Biochemist: The binder covers a mixed patch on its target, where helix faces meet neighbouring strands and loops, with greasy spots set among many lysines. The target is demethylrebeccamycin-D-glucose O-methyltransferase from Eubacteriales, and the binder is a nanobody. Every structure and outcome here is a prediction model's opinion of the interface, not a laboratory measurement. Numbering runs sequentially along each chain.
Target sequence: MKYRKLVENAKKPNGFWGKMMIKAMNKGHSSLTSWGLEHMNIERTATVLDIGCGGGKTVDRLCSIVANGKVYGIDYSELSVKSSEKLNSKNILCNKAKILQASVSDMPFDDNTFDNITAVETYYFWPDKENDVKEVFRVLKKGGTVMLLFEMLRTDDDPFKWEKVENMLNIKSVTPQEIRAVLESAGFQNINTYTKEGTTWLCATAQKPKDDEN
Starting nanobody: QVKLEESGGGLVQAGGSLRLSCAASERIDKIYLMAWFRQAPGAEREFVAVIYWRTGVTYYADSVKGRFTISRDNAKVTVYLQMNNLKREDTAVYFCAVKLNDYYGDNEDNVDYWGQGTQVTVSS

The predicted pose of the binder on its target:
């Protein structure tokens, strides 16, 4: 998909429309999400959270992976929640999924609830990234894993690659070093970053320590 | 505890219409969704339609899409099922169901409540 059309549309709407535009870019392209999930070990019985679930495609996909588990999706946007509910109605009615309107900054879950957490193309929009990553840490089970997935990798040798998109959407692209630092600061261990040749993709995974290792 | 009061069933000619109602006793902010299911003689209970209470999103089984409409009245905490162009195969007991919304550690899989059912019979 070409960025020019997204740029023109985003100039009209607020940051909400920009978030929807980025998620829409990924709806027809399951390859980014497939690549990200290759770096996760998600058991069939897992309880999983998808942060910034958008139209609900990742939730639906996760429901297939965790055939004997449960998937929660959250999004701040009411429009996204509506879209996800519609797409996932069969999963919801079978108790395989639940969609909630919530902010990543104050998630309506107990400590140590999820085995795995995914966030696909949503980190850019988190209001307080340090606090919000700590909130992710809080709701993740000890030994559980998180994946943050990005289409807009920024490198030191091309630091302005995304400047136009960043200004239009009022967001900041990411480097592997920046993501590692925020994950470390929140207390995560086993932090890995992955890139894919021929793409601008970045995947970061991390693990919440087990009790005895800290 | 949620109590569900269904009404509007009955006997109708093929091609006719009926409107089912289901009133819930629960506060509106606790309801996640309300739905209609049906069970024909000798068959398993099947999904018909759902409405998500907060958002108003609706979803339908393929067999009823375009003929049935689910709607709600927030003030009365009531869900409706408008059934048009009824067919003989729509004959069933229709059940209202509600699923509650629990924001904090929803670990209860069985928060669904069911009505007693109301009979719909479509004659040739």
């Amino acid at each position: 998909m070409k960025y020019r059309k997204l740029v023109e549309n985003a100039k009209k709407p607020n940051g909400f429309w920009g978030k929807m535009m980025i998620k829409a870019m990924n709806k027809g392209h399951s390859s980014l999400t497939s690549w990200g999930l290759e770096h996760m070990n998600i058991e069939r019985t897992a309880t999983v959270l998808d942060i910034g679930c958008g139209g609900g495609k990742t939730v639906d996909r996760l429901c297939s992976i965790v055939a004997n588990g449960k998937v929660y999706g959250i999004d701040y946007s009411e429009l996204s929640v509506k879209s996800s509910e519609k797409l996932n109605s069969k999963n919801i009615l079978c108790n395989k999924a639940k969609i909630l309107q919530a902010s990543v900054s104050d998630m309506p879950f107990d400590d140590n609830t999820f085995d795995n957490i995914t966030a696909v193309e949503t980190y850019y929009f988190w209001p307080d990234k340090e606090n919000d990553v700590k909130e992710v840490f809080r709701v993740l089970k000890k030994g559980g894993t998180v994946m943050l997935l990005f289409e807009m990798l920024r490198t030191d040798d091309d630091p302005f690659k995304w400047e136009k998109v960043e200004n239009m959407l009022n967001i900041k692209s990411v480097t592997p070093q920046e993501i590692r630092a925020v994950l470390e600061s929140a207390g995560f261990q086993n932090i890995n970053t992955y890139t894919k040749e021929g793409t601008t993709w970045l995947c970061a995974t991390a693990q919440k320590p087990k009790d005895d290792e800290n | 505890q949620v109590k569900l009061e269904e009404s509007g069933g009955g006997l109708v000619q093929a091609g006719g219409s009926l409107r089912l109602s289901c009133a819930a006793s629960e506060r509106i902010d606790k309801i996640y969704l309300m739905a209609w299911f049906r069970q024909a003689p000798g068959a398993e209970r099947e999904f018909v339609a759902v409405i998500y209470w907060r958002t108003g999103v609706t979803y339908y089984a393929d067999s009823v899409k375009g003929r049935f409409t689910i709607s709600r009245d927030n003030a009365k905490v009531t869900v409706y099922l408008q059934m048009n162009n009824l067919k003989r195969e729509d004959t069933a007991v229709y059940f209202c169901a509600v699923k509650l919304n629990d924001y904090y550690g929803d670990n209860e899989d069985n928060v669904d409540y069911w009505g007693q059912g109301t009979q719909v019979t479509v004659s040739s």
What does the starting design do on that patch?

Structural biologist: All three CDRs take part. In the modelled complex, the binder's L33, F47 and V50 gather around the target's L93. From CDR1, Y32 rests on the target's I92 and K98, and its side chain hydrogen-bonds to the backbone of I99. In CDR2, Y52 lies against E85 and I92 and hydrogen-bonds to S89, T55 hydrogen-bonds to E85, V57 sits on K82 and K86, and Y59 covers S89 and K90. In CDR3, K99 hydrogen-bonds to N95, Y103 leans on P108, and D109 forms a salt bridge with K70. This design is the first reference.

Biochemist: Round one is a single swap late in CDR3, N110→E. What happens?

Structural biologist: It is predicted to weaken binding sharply, so the reference stays. N110 has no steady contact with the target, and with E110 the model finds no placement it trusts. One possible reason is that glutamate adds negative charge to a stretch of the binder that already holds D109 and D112.

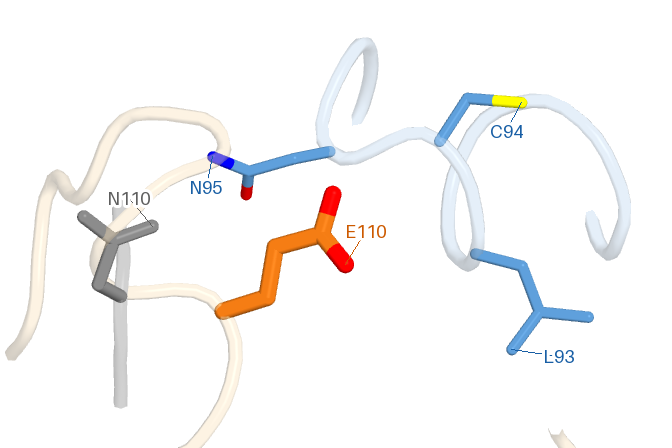
Close-up of N110→E with target residues L93, C94 and N95; the old side chain is gray, the new one orange and the target blue. Here and below, any dashes link polar atoms that lie close in one sampled model; some don't hold up in repeat predictions, and the text doesn't count them.

Biochemist: Round two moves to CDR1, with Y32→E. How does that fare?

Structural biologist: A large predicted loss of binding, and the reference is unchanged. Y32 had been resting on the target's I92 and K98 while its side chain held the backbone of I99. No reliable arrangement emerges for E32. Glutamate has no aromatic ring to lay over I92, which probably matters here.

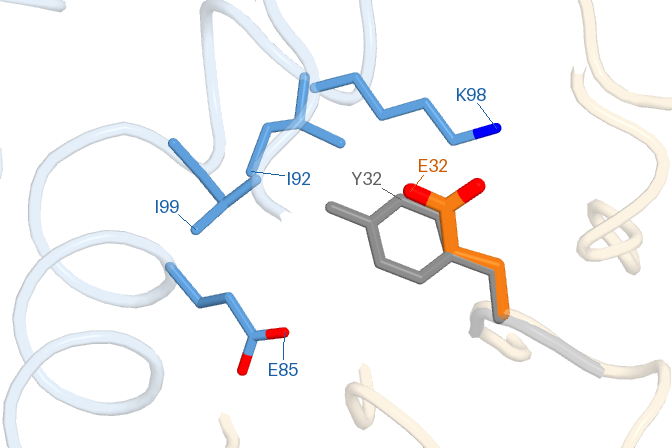
Y32→E laid onto the earlier design's pose, with target residues E85, I92, K98 and I99.

Biochemist: Round three makes two CDR3 swaps together, N110→E and D112→Y. Where does the pair land?

Structural biologist: The pair is predicted to strengthen binding, and both swaps go into the new reference. E110 now forms salt bridges with the target's K70 and K98, and its backbone hydrogen-bonds to N95. D112 had only grazed N95, whereas Y112 rests on L93 and hydrogen-bonds through its side chain to that residue's backbone. The binder's K99 also gains a hydrogen bond to the backbone of I92. N110→E did badly alone, so its company seems to matter, perhaps because D112's negative charge is gone. D112→Y has no round of its own, so its separate share is unknown.

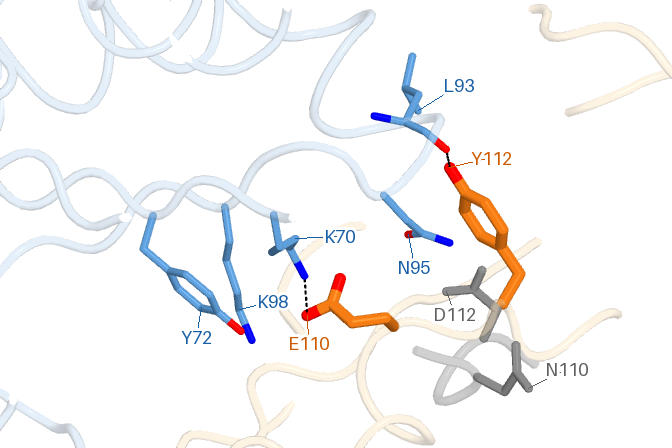
N110→E and D112→Y, the old binder laid onto the new pose, with target residues K70, Y72, L93, N95 and K98.

Biochemist: Round four goes to the start of CDR3, with K99→L. What is the verdict?

Structural biologist: Binding is predicted to weaken greatly, so L99 is dropped. K99's side chain had hydrogen-bonded both to the backbone of I92 and to N95 on the target. With L99, the model no longer commits to a binding arrangement. Leucine's side chain cannot form hydrogen bonds, which is the likeliest reason.

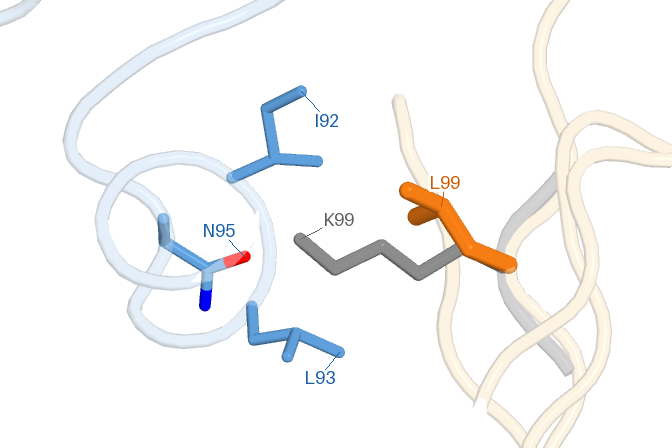
K99→L laid onto the earlier design's pose, with target residues I92, L93 and N95.

Biochemist: Round five is Y104→R, in the middle of CDR3. Which way does it go?

Structural biologist: This swap is predicted to strengthen binding, and R104 joins the reference. The direct contacts are modest: Y104 only brushed the target's D110, and R104 touches D110 and T113 just as lightly. Elsewhere, the binder's E110 settles against K70 and N95. Arginine's positive charge near the acidic D110 may help, though such light contacts explain the gain only in part.

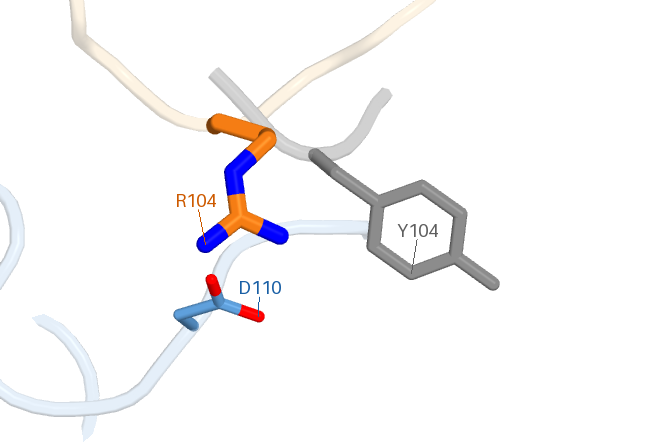
Close-up of Y104→R with target residue D110.

Biochemist: Next door, round six tries Y103→F. Does the ring's hydroxyl matter?

Structural biologist: Hardly, it seems: the swap is predicted to leave binding about where it was, and Y103 stays in the reference. Y103 lay against the target's L100 and P108, while F103 keeps only P108. The binder's Y59 picks up L93, but E110 loses its packing against N95. Y103's hydroxyl had no listed hydrogen bond to the target, which may be why removing it costs so little.

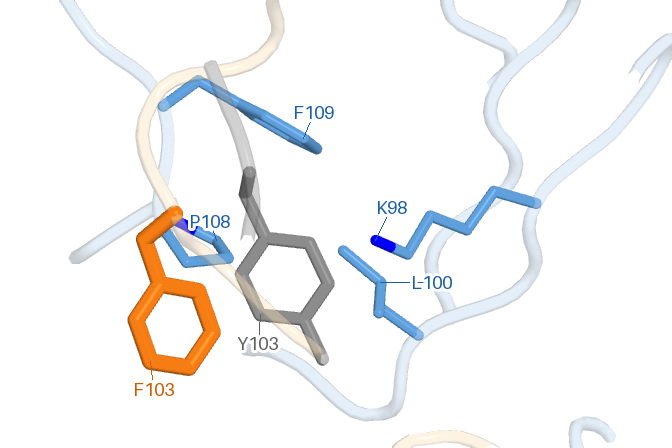
Close-up of Y103→F with target residues K98, L100, P108 and F109.

Biochemist: Round seven pairs Y52→H in CDR2 with N101→D in CDR3. What does the pair do?

Structural biologist: Together they are predicted to weaken binding severely, and neither is kept. Y52 had been lying against the target's E85 and I92 and hydrogen-bonding to S89, while N101 merely skimmed K98 and L100. The model has no dependable position for either replacement. Histidine's smaller ring may cover less of this site, but the pair can't be untangled from this round.

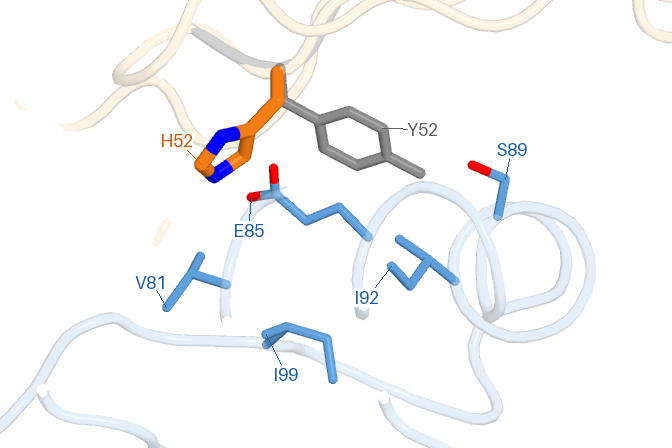
Y52→H laid onto the earlier design's pose, with target residues V81, E85, S89, I92 and I99.

Biochemist: In round eight, N107→E puts a negative charge in CDR3. What comes of it?

Structural biologist: It is predicted to weaken binding, plainly though not drastically, and N107 remains. N107 had touched the target's K70 only in passing, and E107 makes no steady contact at all. The binder's Y103 also lets go of L100. A glutamate near a lysine might have been expected to help, so the contacts show what is lost but not why.

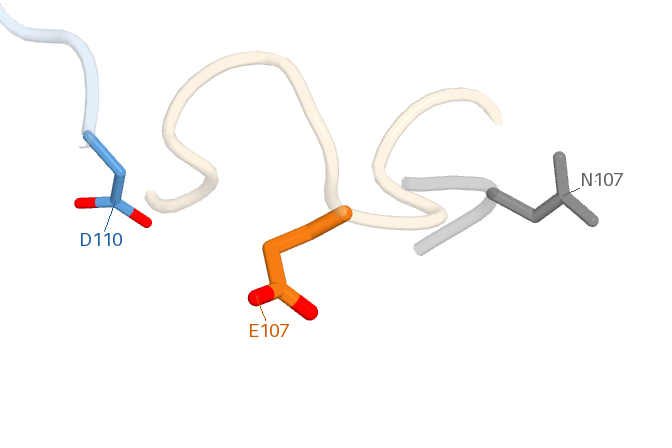
N107→E, the old binder laid onto the new pose, with target residue D110.

Biochemist: Round nine returns to CDR2 with Y52→W, alone this time. How does the larger ring do?

Structural biologist: Badly: binding is predicted to weaken by a wide margin, and the reference keeps Y52. The tyrosine's contacts with the target's E85 and I92, and its hydrogen bond to S89, have no trustworthy replacement in the model. Histidine is smaller than tyrosine and tryptophan is bulkier, and both lack its hydroxyl, so this spot may need both the size and the hydroxyl of tyrosine.

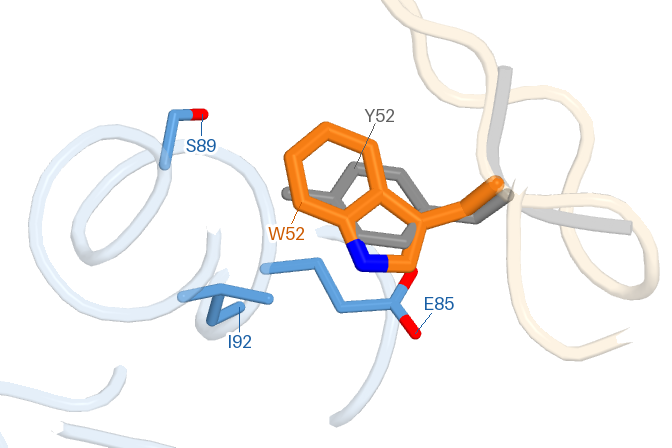
Close-up of Y52→W with target residues E85, S89 and I92.

Biochemist: Round ten stays in CDR2 and trades an aromatic for a charge, Y59→K. What is the effect?

Structural biologist: A steep predicted drop in binding, so Y59 is retained. In the reference, Y59 rests on the target's S89, and no convincing placement is found for K59. Lysine gives up the ring and brings positive charge close to the target's own K86 and K90, which probably repel it.

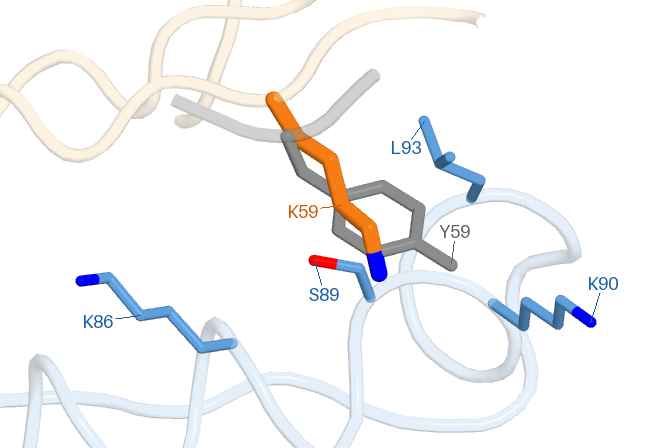
Close-up of Y59→K with target residues K86, S89, K90 and L93.

Biochemist: Round eleven combines Y59→W in CDR2 with Y112→F in CDR3. Do the two work together?

Structural biologist: No, the combination is predicted to weaken binding heavily, and the reference holds. W59 actually reaches more of the target, covering S89, K90 and L93. F112, however, just grazes L93 and loses the side-chain hydrogen bond to that residue's backbone. The binder's R104 gains a salt bridge with D110 and a backbone hydrogen bond to T113, while E110 no longer leans on K70 or N95. The missing hydroxyl at 112 is a reasonable suspect, but the round doesn't separate the two swaps.

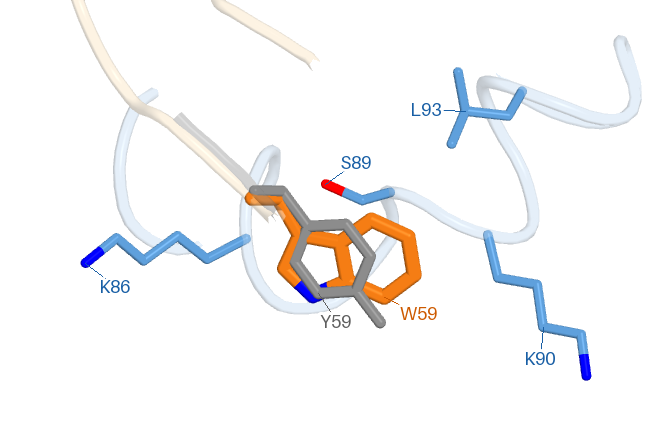
Close-up of Y59→W with target residues K86, S89, K90 and L93.

Biochemist: Round twelve reverses the charge at a CDR3 position, E110→K. What does that do?

Structural biologist: Very little: predicted binding is essentially level, and E110 stays in the reference. K110 keeps the backbone hydrogen bond to the target's N95 and still rests on that residue, but it gives up K70. The binder's D109 forms a salt bridge with K70 instead, Y59 reaches L93, and R104 leans on D110. Lysine would repel K70 where glutamate attracts it, and D109's new salt bridge may offset that.

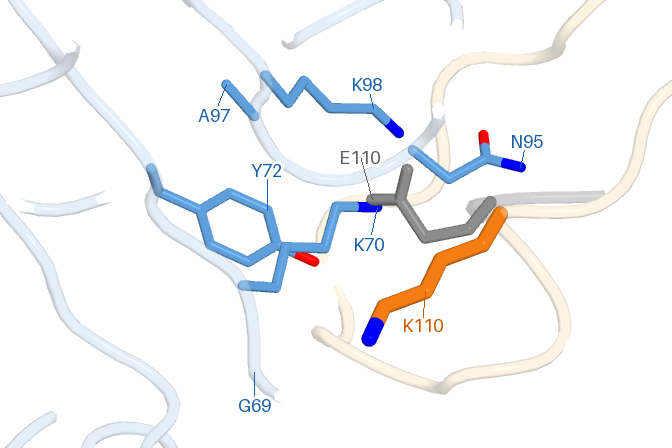
Close-up of E110→K with target residues G69, K70, Y72, N95, A97 and K98.

Biochemist: Round thirteen changes two CDR2 residues, V57→I and Y59→W. Where does that leave the design?

Structural biologist: Far behind the reference, with binding predicted to weaken markedly, so both swaps are discarded. V57 had sat against the target's K82 and K86, and Y59 against S89. Neither new side chain gets a position the model can support. Both swaps add bulk, which may crowd this edge, but nothing here shows which one is at fault.

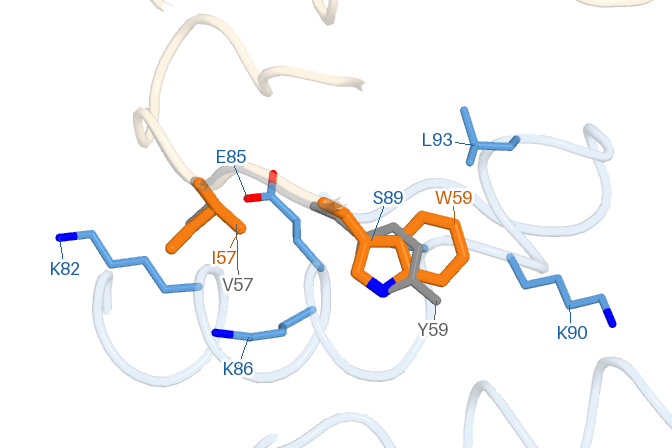
Close-up of Y59→W and V57→I with target residues K82, E85, K86, S89, K90 and L93.

Biochemist: Round fourteen goes back to CDR3 with E110→H. How does histidine compare?

Structural biologist: It is predicted to strengthen binding, and H110 enters the reference. E110 rested on the target's K70 and N95, with a backbone hydrogen bond to N95. H110 keeps the packing and, in place of that backbone bond, hydrogen-bonds to Y72. The binder's Y59 now reaches L93 and D109 leans on Y72, though Y103 gives up P108. A likely reason is that histidine offers both a flat ring and a polar group in one side chain.

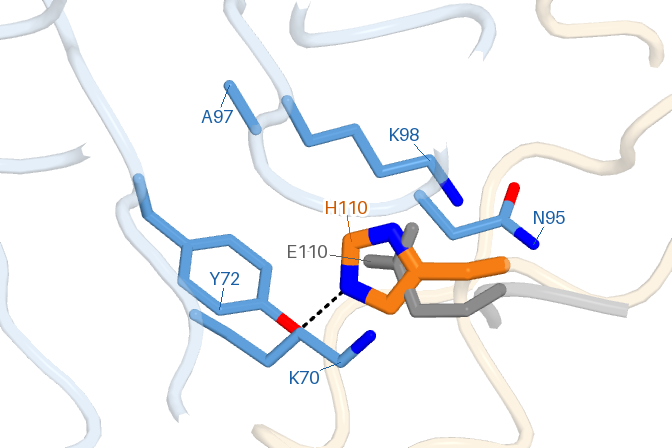
Close-up of E110→H with target residues K70, Y72, N95, A97 and K98.

Biochemist: Round fifteen brings K99→L back, now on the reference that carries H110. Does the new setting change anything?

Structural biologist: It doesn't, as binding is again predicted to weaken greatly and K99 remains. The lysine was still hydrogen-bonding to the backbone of the target's I92 and to N95, and L99 again leaves the model without a firm answer. The same inference holds: a purely greasy side chain can't supply those bonds.

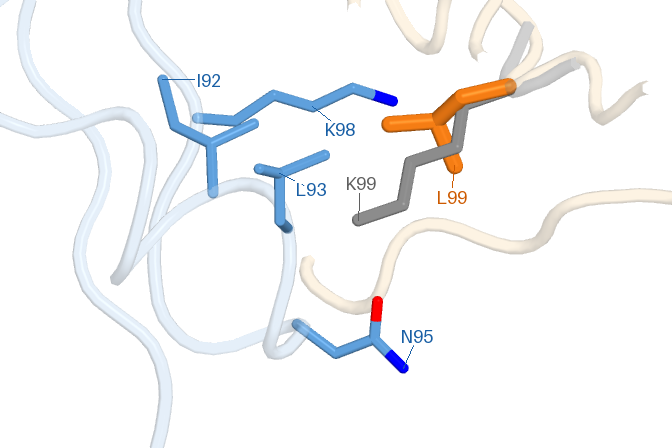
K99→L laid onto the earlier design's pose, with target residues I92, L93, N95 and K98.

Biochemist: Round sixteen is Y32→R in CDR1, the opposite charge to round two's glutamate. What is the result?

Structural biologist: Another large predicted loss, and the reference keeps Y32. The tyrosine's contacts with the target's I92 and K98, and its side-chain bond to the backbone of I99, are not replaced in any pose the model trusts. Positive charge near K98 is unhelpful, but negative charge failed here too, so the shared loss of the aromatic ring is the better explanation.

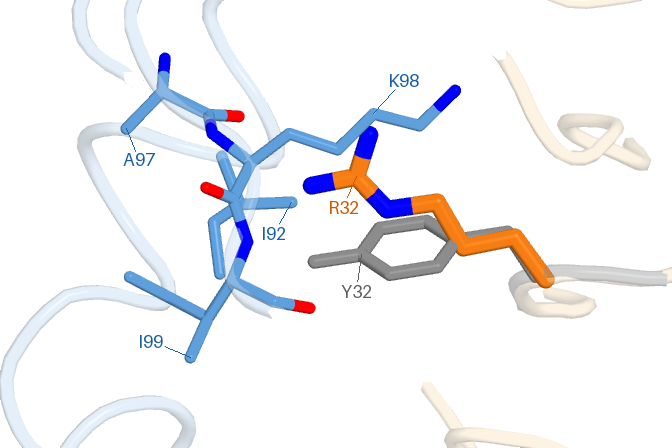
Y32→R laid onto the earlier design's pose, with target residues I92, A97, K98 and I99.

Biochemist: Round seventeen makes two CDR3 swaps, K99→W and D102→H. How do they fare?

Structural biologist: The pair is predicted to weaken binding substantially, and neither swap is adopted. W99 lies on the target's L93 but lacks K99's hydrogen bonds to I92 and N95. H102 rests on F109, and D102's backbone hydrogen bond to K98 is gone. The whole pose shifts: the binder's Y59 leaves L93, Y103 leaves K98 and L100, and R104 leans on D110 but comes near the like-charged R138. Losing the lysine's bonds probably hurts, though D102→H may contribute.

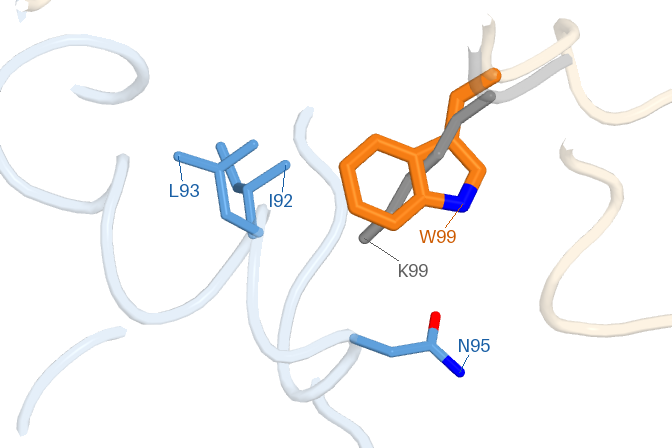
Close-up of K99→W with target residues I92, L93 and N95.

Biochemist: Which design finishes as the best, and how does it differ from the start?

Structural biologist: The round fourteen design does. It differs from the start by Y104→R, N110→H and D112→Y, and it is predicted to bind far more strongly, with a confidently modelled interface.
Final nanobody: QVKLEESGGGLVQAGGSLRLSCAASERIDKIYLMAWFRQAPGAEREFVAVIYWRTGVTYYADSVKGRFTISRDNAKVTVYLQMNNLKREDTAVYFCAVKLNDYRGDNEDHVYYWGQGTQVTVSS

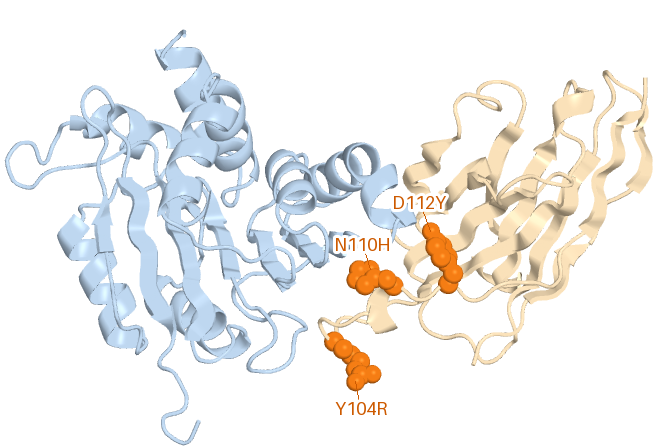
The whole final complex, target pale blue and binder pale orange, with the side chains that differ from the start as orange spheres.

Biochemist: So what does this target want from a binder?

Structural biologist: The predictions favor tyrosine at two central positions. Y32 covers the target's I92 and K98 and holds the backbone of I99, and neither charge is tolerated in its place. Y52 covers E85 and I92 and bonds to S89; tryptophan fails there alone, and histidine fails in a pair. Y59, over S89, K90 and L93, also looks best left alone: lysine fails, while tryptophan has been seen only in losing pairs.

K99 should keep a side chain that can hydrogen-bond to the backbone of I92 and to N95. Leucine fails twice, and tryptophan fails alongside another swap. Around L93, the predictions show a greasy cluster that includes F47 and V50, joined by Y112. Tyrosine at 112 arrived in a winning pair, and phenylalanine there was part of a losing one, so its hydroxyl looks useful but isn't proven so.

Position 110 depends on its surroundings. Glutamate fails beside D112 but works beside Y112, lysine roughly matches it, and histidine, reaching K70, Y72 and N95, does best. Arginine is favored at 104, though its contacts don't fully say why. Position 103 accepts either tyrosine or phenylalanine.

The main things to avoid are replacing the tyrosines at 32 and 59 with charged residues, giving K99 a purely greasy side chain, and putting glutamate at 107. V57, N101 and D102 changed only in losing pairs, so their own preferences remain open.